Engineer: How does the starting design, a 74-residue minibinder, sit on its target, a DUF1659 domain-containing protein from Alteribacter?

Target sequence: MKGGDHMPTTKNSRLSLIFRTGFDDEGMDVERVRNFQNVKTDAGNEGLAQAAAALASLQVHPLTRIERNNTYDLPGQ

Starting design: LEEKVEAAVEYLLNANGIKEFKSMEERRKLYDILMRFAERVEELEAKGEEPEYDEELNKLVNELIDVIEELAAQ

The two are predicted to dock like this:
């Protein structure tokens, strides 16, 4: 049972960059989300975060957080 | 825009401890990817389209990750 037999694999990864674009009339943060589908599923979190930070730096709004969403295939089902 | 792209390239090189003299090829790769990304986002915004499903942007993001992981492996 070595070498990846029946191991879960990541089917898809989505990267989300969340920016603060301003404040509403009540003083609450207005956020914009930039999603990127189909990110390489074997990408490491550190490299992904560096990519996100670099991409975020190309526009003027502050980046407030980075999110990764993975979908997994479960084996034997 | 060029200034922001250059700063982003320097950020990525510094984050991975890359010595300046060894980085010319990677500098060009990163610059080209980031510049094209910024240009494509502007094109999509002008057309009123969302970047999330744009195949070129998805390819550029994945190319950027590949280069970053190559830097980390050095």
């Amino acid at each position: 049972m070595k070498g990846g037999d029946h191991m879960p694999t990541t089917k898809n990864s989505r990267l989300s960059l969340i920016f603060r674009t301003g404040f509403d009339d009540e003083g609450m943060d207005v956020e914009r989300v930039r999603n990127f589908q189909n990110v390489k599923t074997d990408a490491g979190n550190e490299g992904l975060a560096q990519a996100a930070a670099a991409l975020a730096s190309l526009q003027v709004h502050p980046l407030t957080r980075i999110e990764r969403n993975n979908t997994y295939d479960l084996p034997g089902q | 825009l060029e200034e922001k792209v250059e700063a982003a390239v320097e950020y990525l090189l510094n984050a991975n401890g890359i010595k300046e003299f060894k980085s010319m090829e990677e500098r060009r790769k990163l610059y080209d990817i980031l510049m094209r990304f910024a240009e494509r986002v502007e094109e999509l915004e002008a057309k009123g389209e969302e970047p999330e499903y744009d195949e070129e942007l998805n390819k550029l993001v994945n190319e950027l990750i590949d280069v970053i992981e190559e830097l980390a492996a050095q």

Analyst: Its three helices gather around a target helix bearing Gln50, Ala51, Ala54, Leu55 and Leu58. The binder's loop between helices 2 and 3 follows the target strand from Arg34 to Gln37, and helix 3 reaches the target loop around Lys40. Every structure and binding verdict here comes from computation, not measurement.

Engineer: The first mutant changes the binder with Lys22→Glu, Lys59→Arg and Ile68→Val. What happens?

Analyst: It is predicted to be neutral, so the starting design remains the running best. Positions 22 and 59 lie off the interface. In helix 3, the shorter Val68 trades target Ala51 for Gly47 while keeping Gln50.

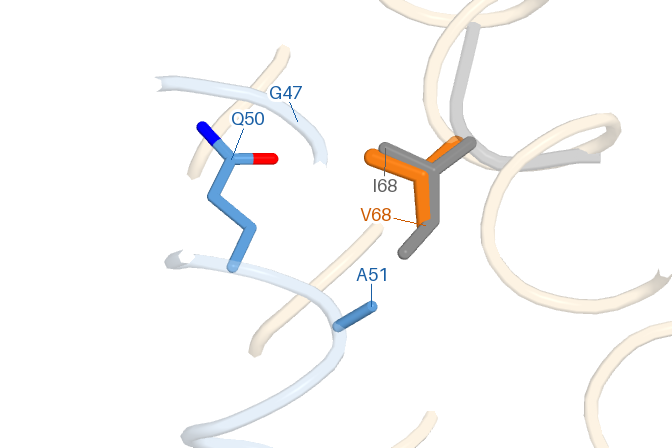
Ile68→Val beside target Gly47, Gln50 and Ala51, with the old side chain gray, the new orange and the target blue. Each close-up shows one of several predicted models, with close polar atoms joined by dashes; the text goes by what most predictions agree on, which may be fewer bonds.

Engineer: What about Phe37→Met in helix 2, with Leu64→Phe and Ile65→Gln in helix 3?

Analyst: Predicted affinity decreases sharply. Met37 loses the aromatic contact with target Phe36, bulky Phe64 leaves target Leu55, and polar Gln65 exchanges target Ala43 and Leu48 for Lys40. Helix 1 also loses contacts. The hydrophobic fit seems disrupted, though no single substitution can be blamed.

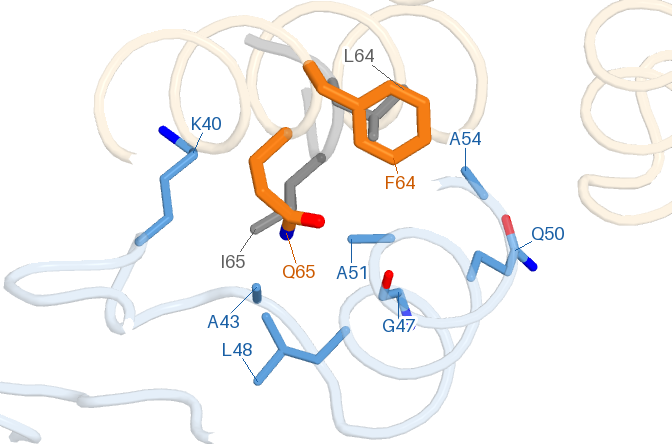
Ile65→Gln and Leu64→Phe near target Lys40, Ala43, Leu48, Ala51 and Ala54.

Engineer: And Leu12→Met, Glu45→Trp and Glu52→Leu?

Analyst: That mutant is a poorer predicted binder. Trp45 cannot keep glutamate's salt bridge to target Arg34, and Leu52, in the loop, gives up the hydrogen bond to target Gln37. Met12 keeps target Ala54 but loses Gln50. The strand probably favors polar partners at 45 and 52.

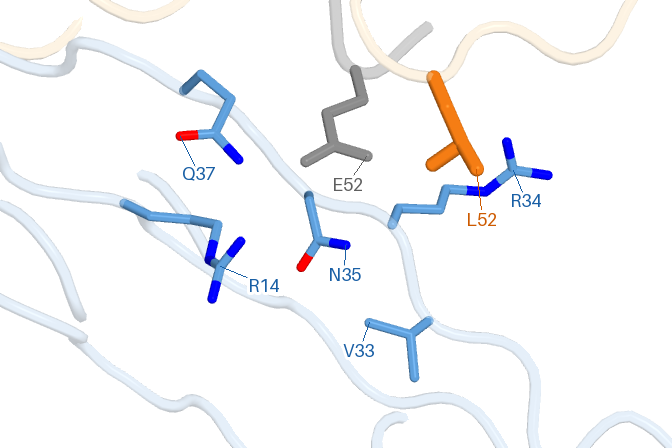
Glu52→Leu beside target Arg34, Asn35 and Gln37.

Engineer: How do Tyr11→Glu in helix 1 and Pro51→Ile in the loop fare?

Analyst: The modelled interface holds level, and neither is kept. Glu11 loses the ring's contacts with target Gln50 and Ala53, while Ile51 rests against target Arg34 and Phe36, which proline only grazes. Loss and gain may cancel.

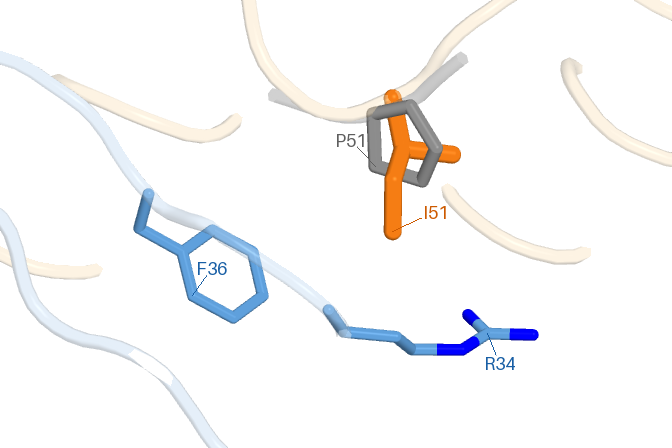
Pro51→Ile beside target Arg34 and Phe36.

Engineer: What comes of Ala15→Lys in helix 1 and Asn58→Ala in helix 3?

Analyst: They are predicted to boost binding, making this the running best. The long Lys15 lies against target Gln50, which alanine hardly reaches. Ala58, like the asparagine, only brushes the target strand region. However, binder Tyr11 loses target Gln50 and binder Val61 loses target Phe36, so the contacts explain the gain only partly.

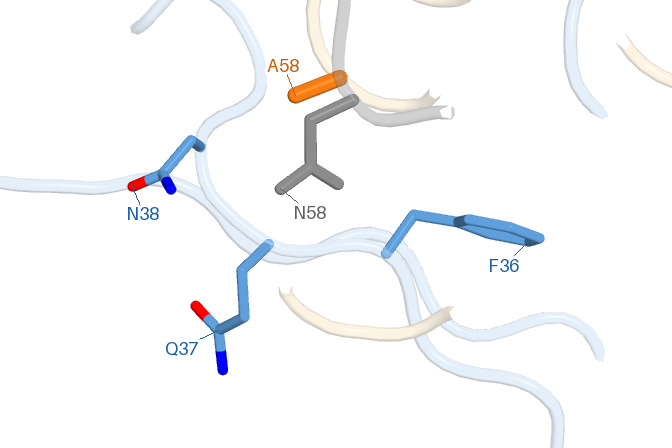
Asn58→Ala near target Phe36, Gln37 and Asn38.

Engineer: On that background, what of Ala8→Ser, Tyr11→Trp and Ala38→Ile?

Analyst: Predicted affinity is essentially unchanged, so they are dropped. Ser8 replaces a nonpolar contact at target Ala54 with hydrogen bonds to its backbone and to Ser57. Trp11 spans target Gln50 and Ala53, and Ile38 reaches target Leu58. Extra contacts bring no net gain here.

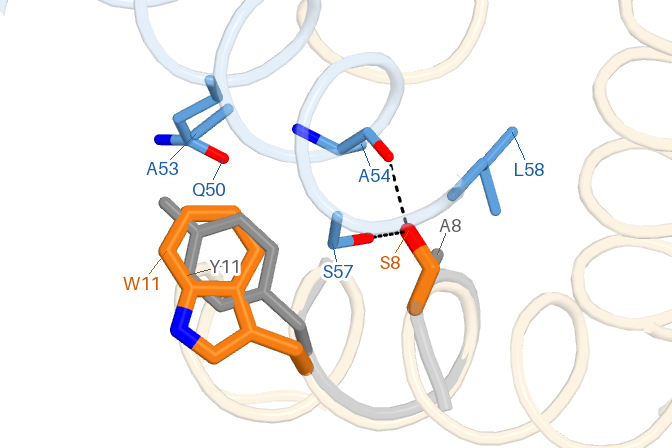
Ala8→Ser and Tyr11→Trp beside target Gln50, Ala53, Ala54 and Ser57.

Engineer: Suppose helix 3 takes Asn62→Ser and Ile65→Tyr.

Analyst: The modelled interface deteriorates. Asn62 hydrogen-bonds to the backbone of target Asn38 and Lys40, and serine, presumably too short, loses those bonds. Tyr65 touches more of the target than isoleucine and bonds to its Gly44 backbone, but binder Glu69 loses its own bond there.

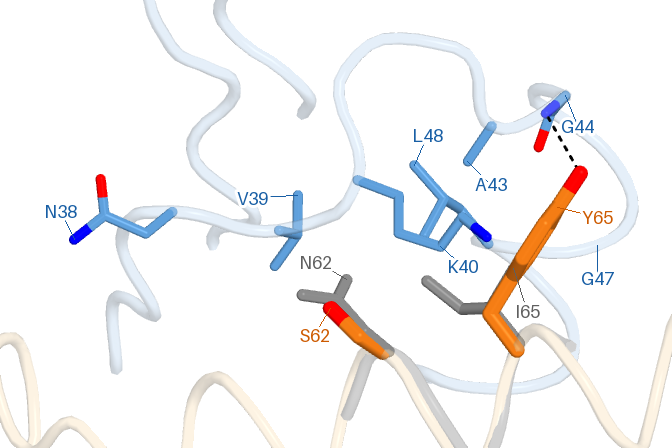
Ile65→Tyr and Asn62→Ser near target Asn38, Lys40, Gly44 and Leu48.

Engineer: What if Tyr11→Trp comes with Pro51→Leu and Val61→Ile?

Analyst: The trio is predicted to be beneficial and becomes the running best. Trp11 adds target Gln50 to Ala53. Leu51 settles against target Arg34 and Phe36, and Ile61, a carbon larger than valine, reaches target Phe36 and Leu55. Fuller nonpolar coverage of Phe36 plausibly helps, but the credit is shared.

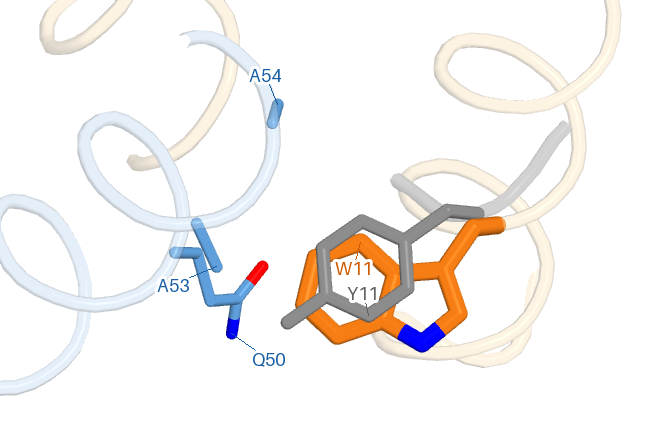
Tyr11→Trp beside target Gln50, Ala53 and Ala54.

Engineer: And now Ser23→Leu with Ile68→Val?

Analyst: Predicted binding stays about the same, as does the running best. Loop position 23 makes no lasting contact. Val68 again shifts from target Ala51 to Gly47, and binder Ile61 loses target Leu55. Either branched side chain seems acceptable at 68.

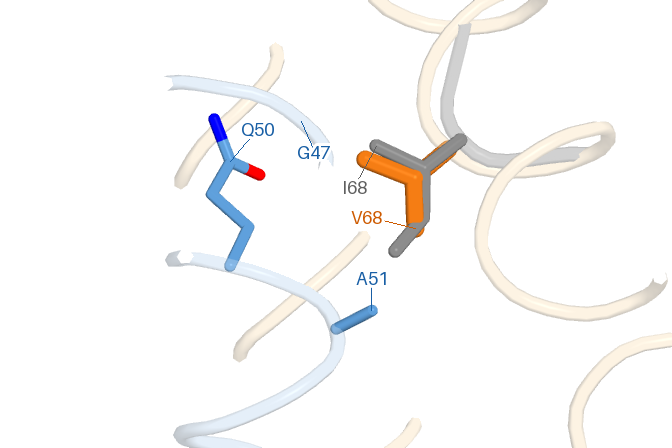
Ile68→Val near target Gly47, Gln50 and Ala51.

Engineer: How about Ala8→Thr, Tyr53→Asn and Glu69→Leu?

Analyst: Together they are predicted to diminish binding. Thr8 gains contact with target Ala54 and a hydrogen bond to Ser57. But Asn53, in the loop, scarcely meets target Gln37, where tyrosine rests, and Leu69 cannot hydrogen-bond to the target's Gly44 backbone. Those losses probably outweigh the gains.

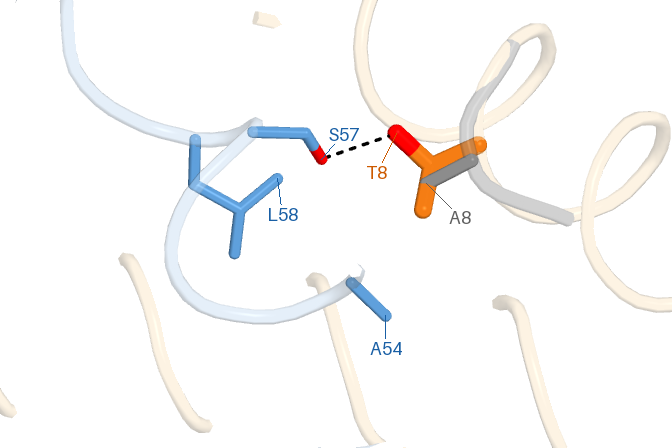
Ala8→Thr beside target Ala54, Ser57 and Leu58.

Engineer: What do Leu12→Pro, Tyr53→Asn and Leu64→Lys do?

Analyst: They make a far poorer predicted binder. Proline, a helix breaker, loses target Gln50 and Ala54, and binder Lys15 and Asn16 lose Gln50 too, suggesting that helix 1 is disturbed. Lys64 brings charge to a nonpolar patch and leaves target Leu55. Asn53 again falls short of target Gln37.

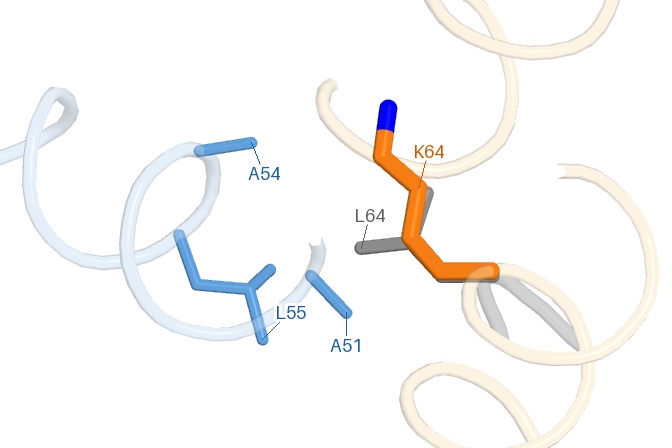
Leu64→Lys beside target Ala51, Ala54 and Leu55.

Engineer: And the combination of Lys4→Glu, Leu51→Val and Glu69→Phe?

Analyst: Predicted affinity decreases. Glu4 in helix 1 only skims target Leu58, against which lysine lays its longer chain. The smaller Val51 keeps target Phe36 but not Arg34. Phe69 forfeits the bond to target Gly44 and finds no replacement. Any of these could contribute.

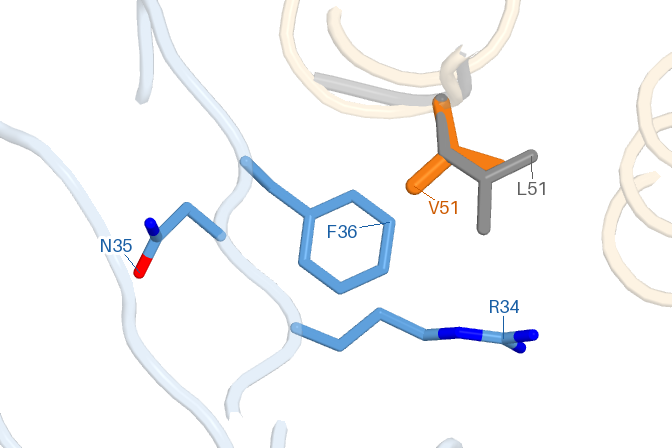
Leu51→Val near target Arg34, Asn35 and Phe36.

Engineer: How does Leu12→Gln with Phe37→Met turn out?

Analyst: The modelled interface deteriorates badly. Gln12 swaps nonpolar contacts with target Gln50 and Ala54 for a hydrogen bond to the Gln50 backbone. Met37 keeps target Leu55 but again loses Phe36. New salt bridges form with target Arg32, while binder Glu45 loses target Arg34. The polar gains apparently cannot replace the hydrophobic fit.

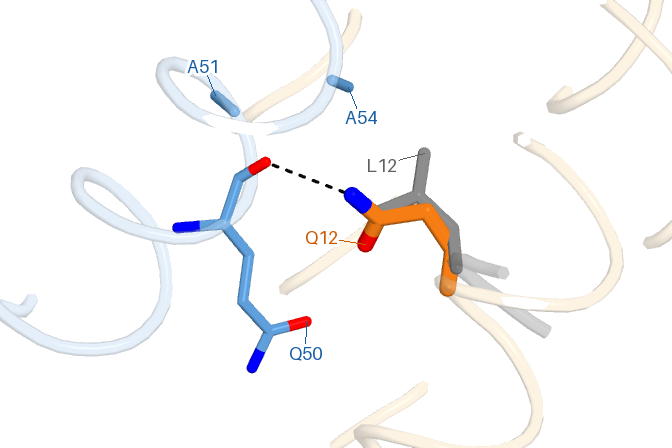
Leu12→Gln beside target Gln50, Ala51 and Ala54.

Engineer: What about Arg36→Lys in helix 2, plus Glu55→Pro and Glu63→Gln in helix 3?

Analyst: These are predicted to be neutral and are not kept. None of the positions engages the target before or after, which likely explains the tolerance.

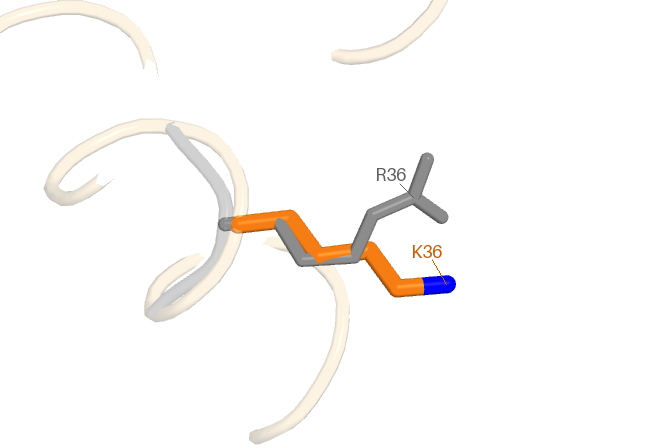
Arg36→Lys, with no target residue close enough to draw.

Engineer: And Leu1→Met, Phe21→Gly and Ala72→Met?

Analyst: Predicted affinity increases, giving a new running best. Met1 reaches target Leu58, and Met72, near the end of helix 3, lies against target Glu46 and Gly47; neither predecessor holds a contact. Long, flexible side chains seem to extend the interface at both ends. Loop position 21 stays off the target, although an indirect effect is possible.

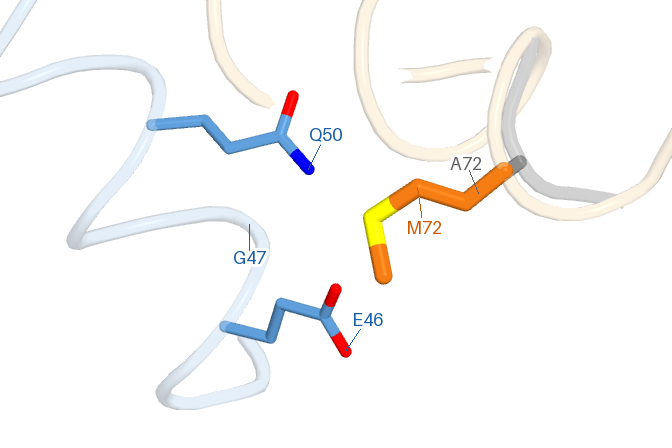
Ala72→Met beside target Glu46, Gly47 and Gln50.

Engineer: What follows from Ile61→Val and Leu64→Arg?

Analyst: They are predicted to be strongly deleterious. Val61 withdraws from target Phe36 and loosens on Leu55. Arg64 keeps target Ala51 and Leu55 and even bonds to the Ala51 backbone, but it puts charge among nonpolar residues. Since the starting design accommodates Val61, arginine is the likelier cause, though it is not isolated.

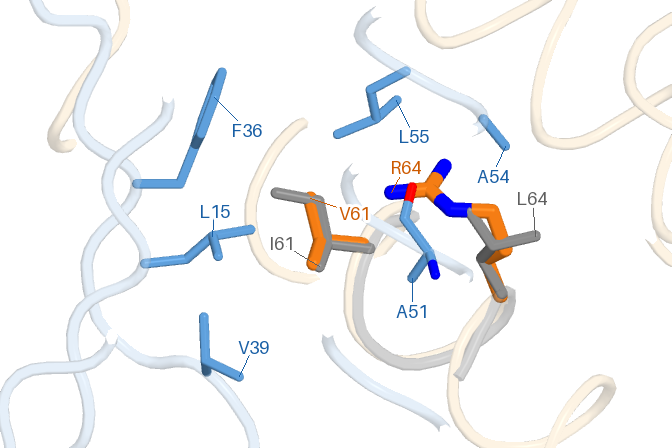
Leu64→Arg and Ile61→Val near target Phe36, Ala51 and Leu55.

Engineer: Which design is best overall?

Analyst: The one carrying Leu1→Met, Tyr11→Trp, Ala15→Lys, Phe21→Gly, Pro51→Leu, Asn58→Ala, Val61→Ile and Ala72→Met. It is a far better predicted binder than the start, with a confidently modelled interface.

Final design: MEEKVEAAVEWLLNKNGIKEGKSMEERRKLYDILMRFAERVEELEAKGEELEYDEELAKLINELIDVIEELMAQ

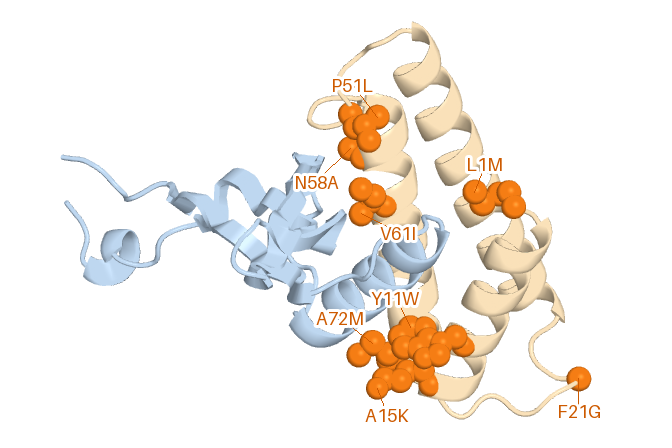
The final complex, with the target pale blue, the binder pale orange and side chains that differ from the start as orange spheres.

Engineer: So what does this target want from a binder?

Analyst: The predictions favor a close hydrophobic fit over target Phe36, Ala51, Ala54 and Leu55, supplied by binder Leu12, Phe37, Leu51, Ile61 and Leu64, with Ile65 against target Leu48. Around that core they favor polar partners: binder Glu45 for target Arg34, Glu52 for Gln37, and Asn62 and Glu69 for the target's loop backbone, along with an aromatic Tyr53 against target Gln37. Long side chains at binder positions 1, 4, 11, 15 and 72 appear to suit the rim.

Because substitutions come in groups, these preferences are inferences. The predictions argue against charge or extra bulk at binder position 64, proline or glutamine at 12, methionine at 37, and nonpolar replacements for the hydrogen-bonding glutamates.